Interviewer: The target is a DUF488 domain-containing protein: MSEIRIKRVYDAPAGDDGYRVLVDRLWPRGISKERAVLDDWWKDIAPSPELRKWFGHEPERFAEFAEKYRAELSTGTAAPARMRDAAAHLGAGENVTLLYGAKDPKFNQAYVLRDWMGANMTKA

The starting nanobody, numbered sequentially along its chain, is: EVQLVESGGGLVQPGRSLTLSCAASGFTVDDYRMGWYRQAPGKQRELVAAIEDDGPSYADSVKGRFTISRDNAKNSIYLQMNSLRPEDTALYYCAADYGDDYEGYWGQGTQVTVSS

Computed backbone of the complex, before any changes:
């Protein structure tokens, strides 16, 4: 069964990555488009600049960050189109890999986004 | 192709102002971490100012005197330099995707000379 995954943009592309999508607002430092091998860049689904600045990648703030980011996803206008894009690839049997630049593999927005998409995509 | 073209440098007296411009092509300035660096003869290149999605930051030596800004419609960034001092004399570079570990995109530079 195809699934939504997360992966650092700096890690090597793998054949089972499927649809590779960058979910950072800004281009990641020090990686070329050739090396990144993106299929898409969902700039509009990233946390707001204000939320990202407030979070500062501080682990003790992550629970509140995740709550606020889920609220942005639920009340904003970007998520419906991106959910449809993901569903189309998953329905075709292709994995969707959310790529991010942050060093922390758990306390980052891609972790929150993957879980949010999984919880919201199966609702009819 | 990616290009960064700086302009606005020149010779000015101490205490005066200059505005540097950097026009970008081949990418959108709003999508990248943009900055201004400077290099005086015989010295290492140093970051002067940067602008990201959460706003500007400055080297201590220029805080309160320099202002970085971005104009997305013109795909350009600017450096307003007020109260110029002789120690601000340098070749000023516009940069994108800059960092110690990787090469970014750099302009050719524009000379600023502050002298009596």
């Amino acid at each position: 069964m195809s699934e939504i995954r997360i992966k650092r943009v700096y890690d090597a592309p793998a054949g089972d990555d499927g649809y590779r999508v960058l979910v950072d607002r800004l281009w990641p430092r020090g990686i070329s488009k050739e090396r990144a091998v993106l299929d898409d860049w969902w700039k509009d689904i990233a946390p707001s600049p204000e939320l990202r600045k407030w979070f500062g990648h501080e682990p003790e703030r992550f629970a509140e960050f995740a709550e606020k980011y889920r609220a942005e996803l639920s009340t904003g206008t970007a998520a419906p189109a991106r959910m449809r894009d993901a569903a189309a690839h998953l329905g075709a049997g292709e994995n969707v890999t959310l790529l991010y630049g942050a060093k922390d593999p758990k306390f980052n927005q891609a972790y929150v986004l993957r879980d949010w998409m999984g919880a919201n995509m199966t609702k009819a | 192709e990616v290009q960064l073209v700086e302009s606005g440098g020149g010779l000015v007296q101490p205490g005066r102002s200059l505005t540097l411009s950097c026009a970008a092509s081949g990418f959108t300035v709003d999508d990248y971490r943009m900055g201004w660096y400077r290099q005086a003869p015989g010295k290492q290149r140093e970051l002067v100012a940067a602008i990201e999605d959460d706003g500007p930051s400055y080297a201590d030596s220029v805080k309160g005197r320099f202002t970085i800004s971005r104009d997305n419609a013109k795909n350009s960034i600017y450096l307003q330099m007020n109260s110029l001092r002789p120690e601000d004399t340098a070749l000023y570079y516009c940069a994108a995707d800059y960092g110690d570990d990787y090469e970014g995109y750099w302009g050719q530079g524009t000379q600023v000379t502050v002298s009596s």

Designer: All the structures and binding outcomes we discuss are computed rather than measured.

Interviewer: The first trial is Tyr32Val/Arg33Glu, in the binder's CDR1. How does it stack up against the starting design?

Designer: It is predicted to fall behind, so the start remains the incumbent. Tyr32 rests against target Trp27, while Arg33 contacts target Leu26 and Arg29 and hydrogen-bonds to the Trp27 backbone. The variant has no reliable pose, and either mutation could be responsible.

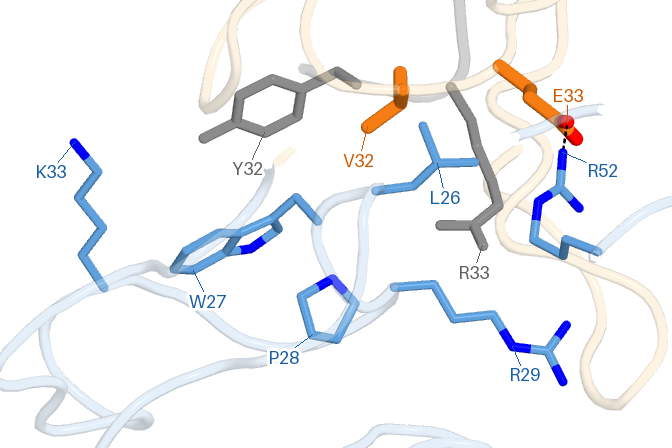
Tyr32Val/Arg33Glu near target Leu26, Trp27 and Arg29, with old side chains gray, new ones orange and target residues blue. These views use one predicted model apiece and draw its polar contacts as dashes; only those that persist from model to model count as bonds in the text.

Interviewer: Up, down or flat: how does Glu52Asp, in CDR2, affect binding?

Designer: Flat, by prediction, so it is not kept. The shorter acid loses the salt bridge to target Arg29 and only grazes target Leu26, and some CDR1 contacts go too. Binder Asp54 gains a salt bridge to target Arg52, which may compensate.

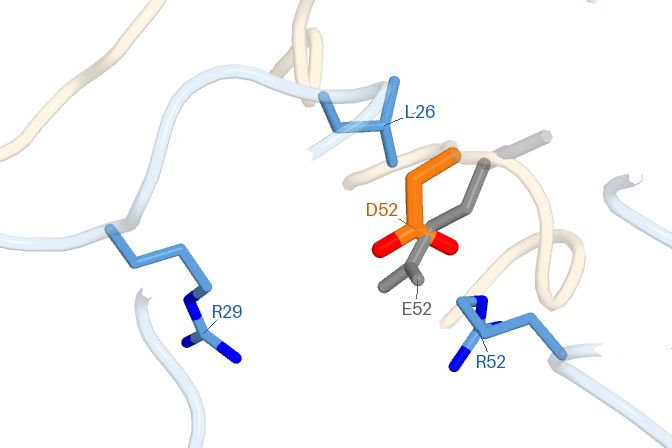
Glu52Asp with target Leu26, Arg29 and Arg52.

Interviewer: How would binding shift with Arg33Tyr/Asp53Ile?

Designer: It is predicted to weaken greatly. Besides replacing Arg33, this removes an acid that lies against target Leu26 and Pro49 and pairs with target Arg52. Isoleucine cannot form that salt bridge, but the variant's placement is uncertain and the two effects cannot be separated.

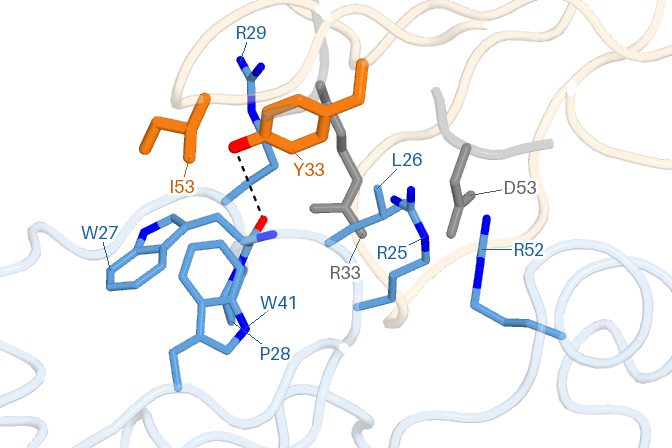
Arg33Tyr/Asp53Ile among target Leu26, Trp27, Arg29 and Arg52.

Interviewer: Does Asp31Tyr/Tyr102Glu disrupt association with the target?

Designer: Yes, severely in the prediction, with no convincing complex. Binder Asp31 forms salt bridges to target Arg25 and Lys43, sits against Trp41 and shares a backbone hydrogen bond with Trp27. Binder Tyr102, in CDR3, merely brushes target Arg35, so losing the aspartate looks the likelier cause.

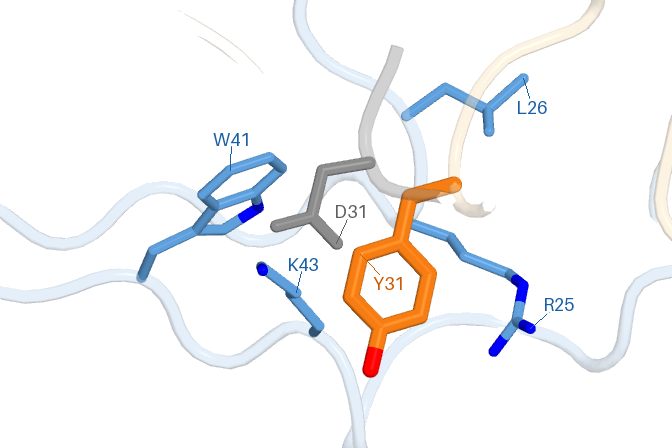
Asp31Tyr beside target Arg25, Trp41 and Lys43.

Interviewer: What would you expect from Arg33Asp alone?

Designer: Expect much weaker binding. Binder Arg33 lies near the like charges of target Arg29 and Arg52, so an acid might seem suitable, yet no dependable pose emerges. Aspartate is probably too short to replace arginine's packing, and its side chain cannot donate the hydrogen bond to target Trp27.

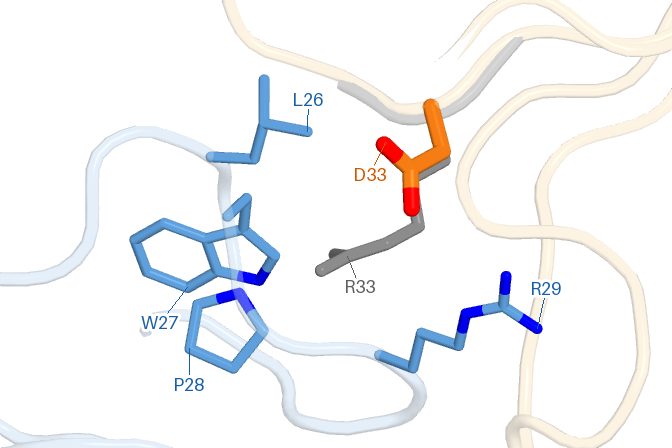
Arg33Asp laid onto the incumbent's pose, near target Leu26, Trp27 and Arg29.

Interviewer: How does Tyr98Asp/Tyr102Glu compare with the incumbent?

Designer: It trails in predicted binding. Tyr98 hardly reaches target Arg29, whereas Asp98 presses against it in a salt bridge, and Glu102 skims it too. Binder Arg33 loses its contact with target Leu26, but the contacts do not clearly explain the decline. An added salt bridge guarantees nothing.

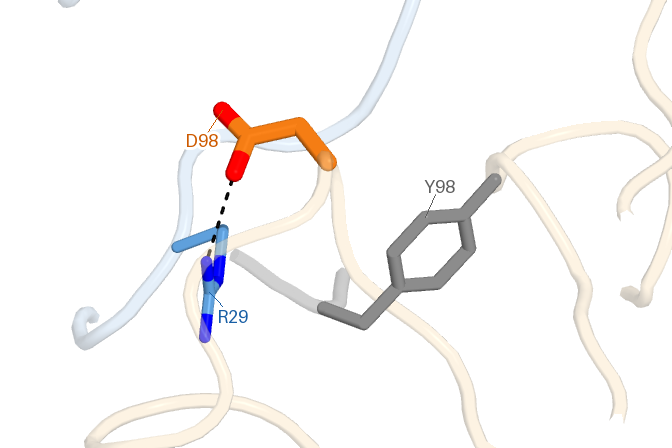
Tyr98Asp and target Arg29, with the old binder laid onto the new pose.

Interviewer: Does Asp97Leu/Tyr102Ser send binding up, down or neither?

Designer: Far down, as computed. Binder Asp97 hydrogen-bonds to the backbone of target Gly30, which a leucine side chain cannot do. That may matter more than Tyr102's faint contact, though both change together and the variant cannot be placed reliably.

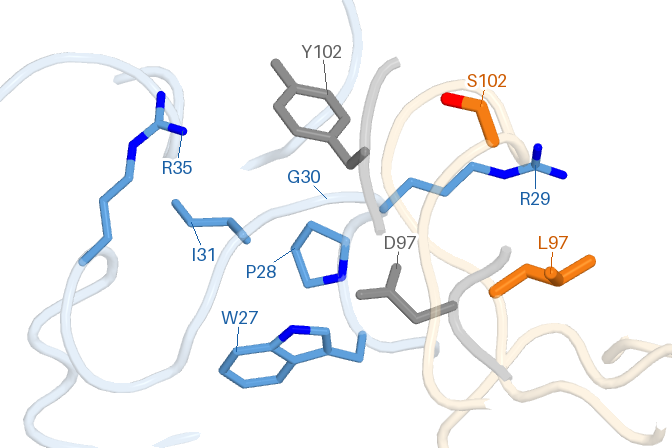
Asp97Leu/Tyr102Ser laid onto the incumbent's pose, near target Arg29, Gly30 and Arg35.

Interviewer: How would binding shift with Tyr102Glu by itself?

Designer: It is predicted to stay about the same, and the incumbent stands. The glancing contact with target Arg35 goes, and Glu102 finds no steady partner. This points to Asp31Tyr and Tyr98Asp as the costly mutations in the earlier pairs.

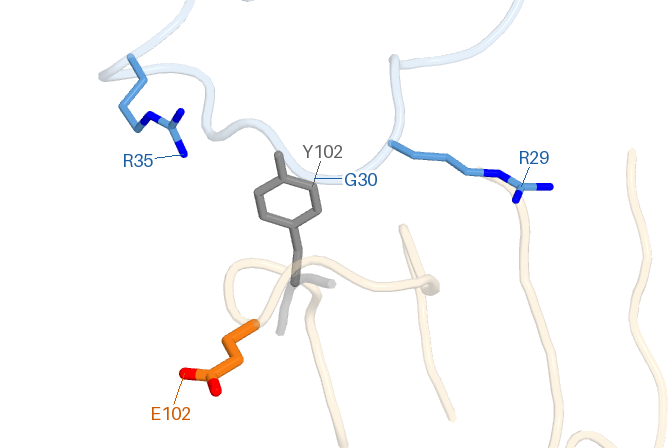
Tyr102Glu with target Arg29, Gly30 and Arg35.

Interviewer: Does Tyr32Glu disrupt association?

Designer: Yes, modelled association suffers badly, and no clear pose remains. The tyrosine ring normally lies against target Trp27. Glutamate offers a charge in place of that broad surface, presumably a poor match for a tryptophan.

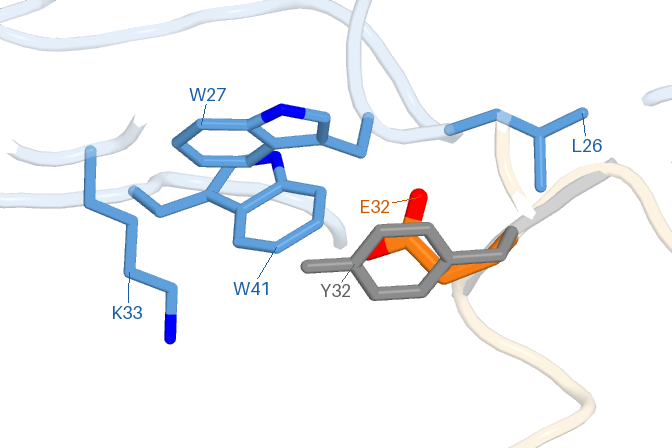
Tyr32Glu laid onto the incumbent's pose, near target Trp27 and Trp41.

Interviewer: What should we expect from Tyr32Ala/Tyr102Pro?

Designer: Expect far weaker binding, with no trustworthy pose. Alanine removes the ring that meets target Trp27, while proline replaces a marginal contact and restricts the CDR3 backbone. The previous trial casts suspicion on position 32, but this pair cannot settle it.

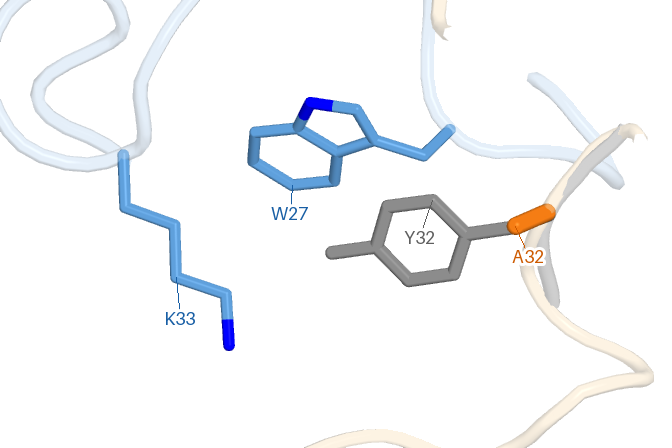
Tyr32Ala laid onto the incumbent's pose, near target Trp27 and Lys33.

Interviewer: How does Glu52Asn/Asp54Val stack up?

Designer: Far behind in the prediction. Glu52 pairs with target Arg29, and Asp54 leans on target Lys53. Removing both acids beside this basic surface may be the trouble, since Glu52Asp keeps the charge and is tolerated, but there is no firm pose to confirm it.

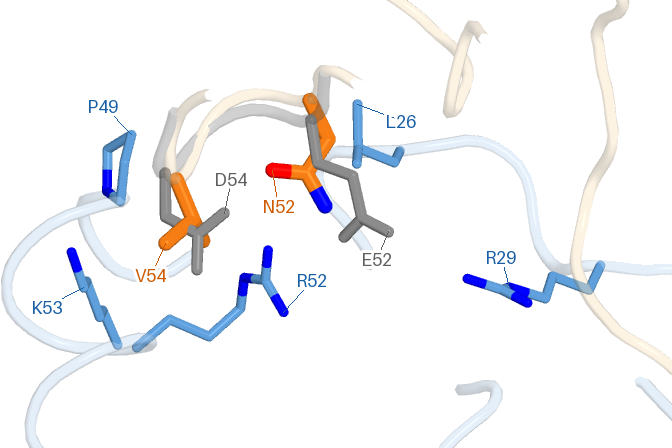
Glu52Asn/Asp54Val laid onto the incumbent's pose, near target Arg29, Arg52 and Lys53.

Interviewer: Up, down or flat for Tyr102Pro alone?

Designer: Predicted binding goes up, and this becomes the incumbent. Proline gives up the brush with target Arg35 and makes no lasting contact itself. However, binder Asp97 gains a salt bridge to target Arg29, and binder Asp100 gains hydrogen bonds to target Ser32 and its backbone. Proline may shape CDR3 so that those acids reach their partners. It also leaves Tyr32Ala as the likely culprit in the earlier pair.

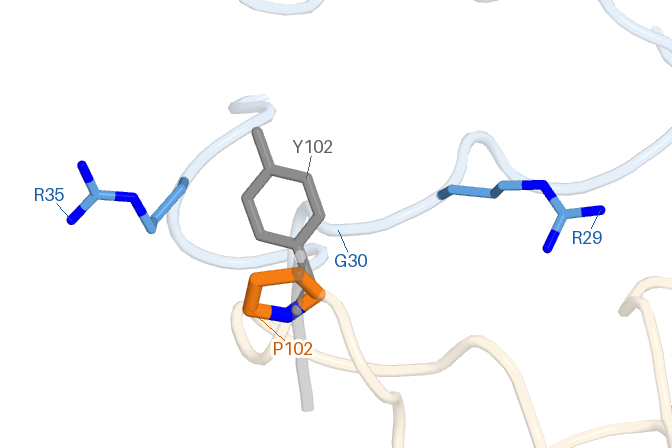
Tyr102Pro with target Arg29, Gly30 and Arg35.

Interviewer: With Pro102 carried forward, how would Asp31Glu/Arg33Glu shift binding?

Designer: It is predicted to weaken sharply, leaving the pose unresolved. Glu31 keeps the charge, but its extra length may fit poorly between target Arg25 and Lys43. Glu33 removes the arginine that contacts target Leu26, Trp27 and Arg29. Either could account for the drop.

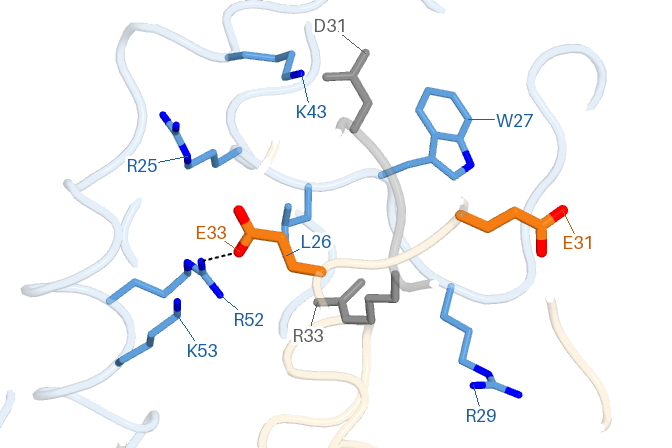
Asp31Glu/Arg33Glu among target Arg25, Trp27, Arg29 and Lys43.

Interviewer: Does Asp100Tyr disrupt association?

Designer: Yes, predicted association weakens. Binder Asp100 hydrogen-bonds to target Ser32 and forms a salt bridge with Arg35. Tyrosine instead rests on target Gly30, and binder Asp53 gains packing against target Arg52. That apparently does not repay the lost polar contacts.

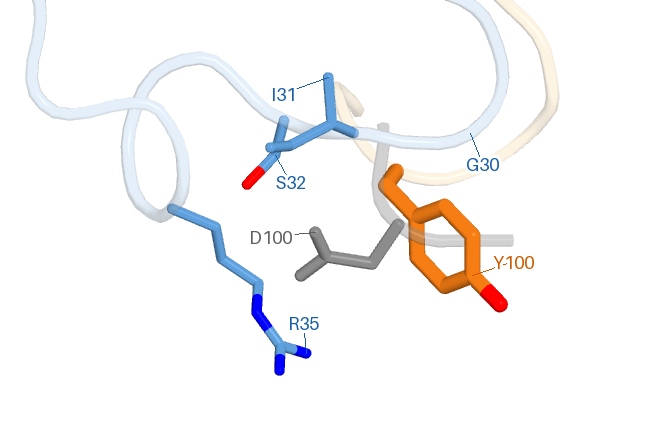
Asp100Tyr beside target Gly30, Ser32 and Arg35.

Interviewer: What would you expect from Arg33Trp/Gly99Asn?

Designer: Expect stronger binding, and both mutations join the incumbent. Trp33 gives up arginine's contacts with target Leu26 and Trp27, but still lies against target Arg29, now without charge repulsion. Gly99's backbone hydrogen bond to target Ile31 gives way to Asn99 contacting target Ser32 and bonding to the Lys33 backbone.

Binder Asp100 settles against target Gly30 and Ile31 while losing its bond to the Ser32 backbone, and CDR2 loses contacts with target Leu26 and Lys53. An aromatic face generally suits an arginine partner, but neither mutation can take the credit alone.

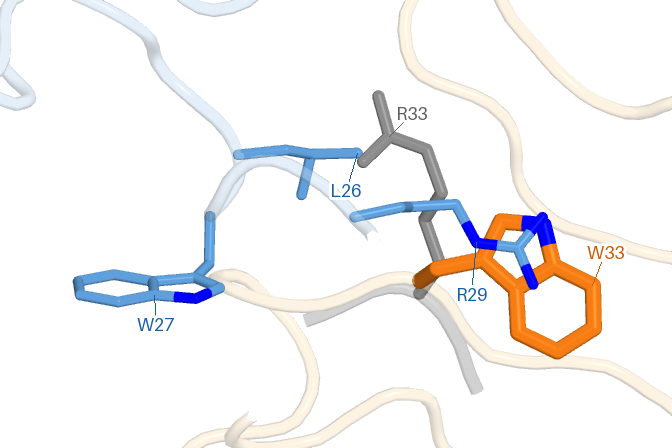
Arg33Trp with target Leu26, Trp27 and Arg29.

Interviewer: How does Tyr32Phe/Tyr98Arg fare against that incumbent?

Designer: It is predicted to lag far behind, with no credible pose. Phenylalanine keeps the ring that meets target Trp27 but lacks the hydroxyl. Binder Tyr98 now grazes target Lys33, so arginine there might be repelled. We cannot tell which matters more.

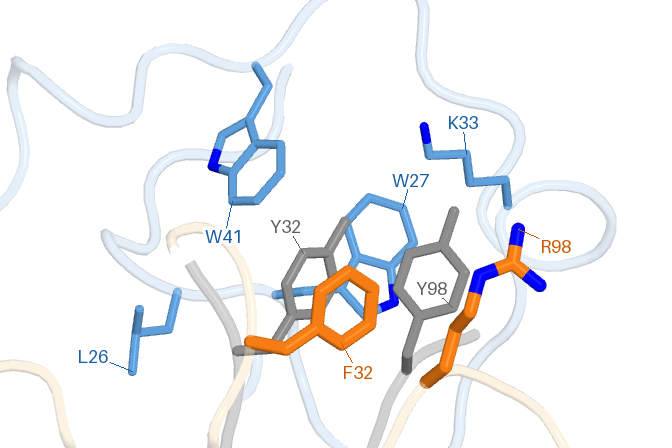
Tyr32Phe/Tyr98Arg near target Trp27, Lys33 and Trp41.

Interviewer: Is binding up, down or flat with Glu52Trp/Asp97Tyr?

Designer: Steeply down, by prediction. Binder Glu52 now only skims target Leu26, but Asp97 packs against target Arg29 in a salt bridge. Losing that pairing is a plausible cause, as is crowding by two bulky rings, and the modelled complex is too uncertain to say.

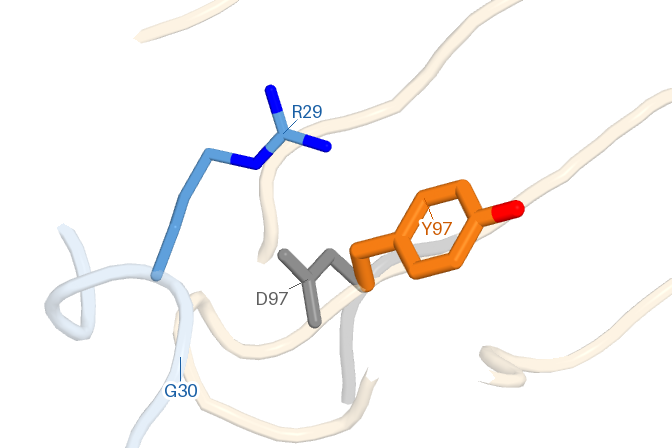
Asp97Tyr laid onto the incumbent's pose, near target Arg29 and Gly30.

Interviewer: How would binding shift with Asp31Trp/Asp100Ser?

Designer: It is expected to weaken greatly, and the binder finds no definite placement. Tryptophan cannot replace Asp31's salt bridges to target Arg25 and Lys43, and serine may cover less of target Gly30, Ile31 and Ser32 than Asp100 does. Each replacement of Asp31 fares badly, though always alongside another mutation.

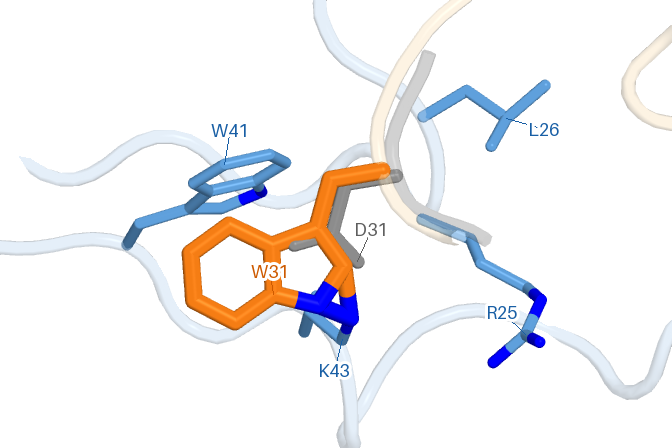
Asp31Trp beside target Arg25, Trp41 and Lys43.

Interviewer: Does Asp54Ile disrupt association?

Designer: No, predicted association improves, and the mutation is kept. Asp54 rests only on target Gly56, whereas Ile54 also reaches target Arg52 and His57. The aspartate makes no salt bridge in this incumbent, so a branched hydrophobic side chain probably adds packing at little cost.

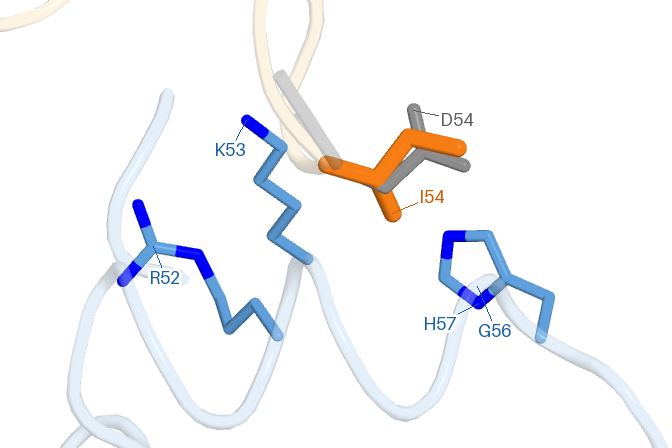
Asp54Ile with target Arg52, Gly56 and His57.

Interviewer: Which design is best overall?

Designer: The one carrying Arg33Trp/Asp54Ile/Gly99Asn/Tyr102Pro. It is predicted to bind far better than the start, with a confidently modelled interface. Its sequence is: EVQLVESGGGLVQPGRSLTLSCAASGFTVDDYWMGWYRQAPGKQRELVAAIEDIGPSYADSVKGRFTISRDNAKNSIYLQMNSLRPEDTALYYCAADYNDDPEGYWGQGTQVTVSS

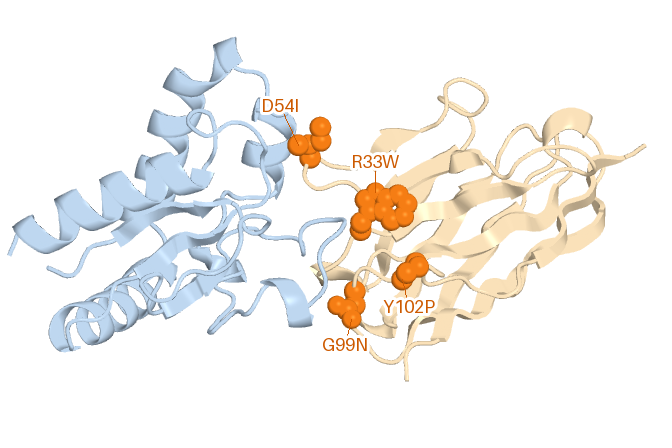
The final complex, with the target pale blue, the binder pale orange and side chains that differ from the start as orange spheres.

Interviewer: What does this target want from a binder?

Designer: The predictions favor well-placed acids against its basic residues, with aromatic packing alongside. In CDR1, Asp30 and Asp31 pair with target Arg25, and Asp31 also with target Lys43. Binder Tyr32 meets target Trp27 and Trp41. Target Arg29 takes both a ring and an acid, from binder Trp33 and Asp97.

In CDR2, they favor Asp53 beside target Leu26 and Arg52, and hydrophobic Ile54 against target Arg52, Gly56 and His57. In CDR3, they favor small polar side chains, Asn99 and Asp100, along the target stretch from Gly30 to Lys33, with Pro102 probably helping through loop shape.

They disfavor losing the ring at binder position 32, putting aspartate at 33 or tyrosine at 100 and, on the evidence of paired mutations, replacing Asp31, Asp97 or Tyr98. Although the site is basic, added negative charge is not enough to improve predicted binding: each side chain also has to fit.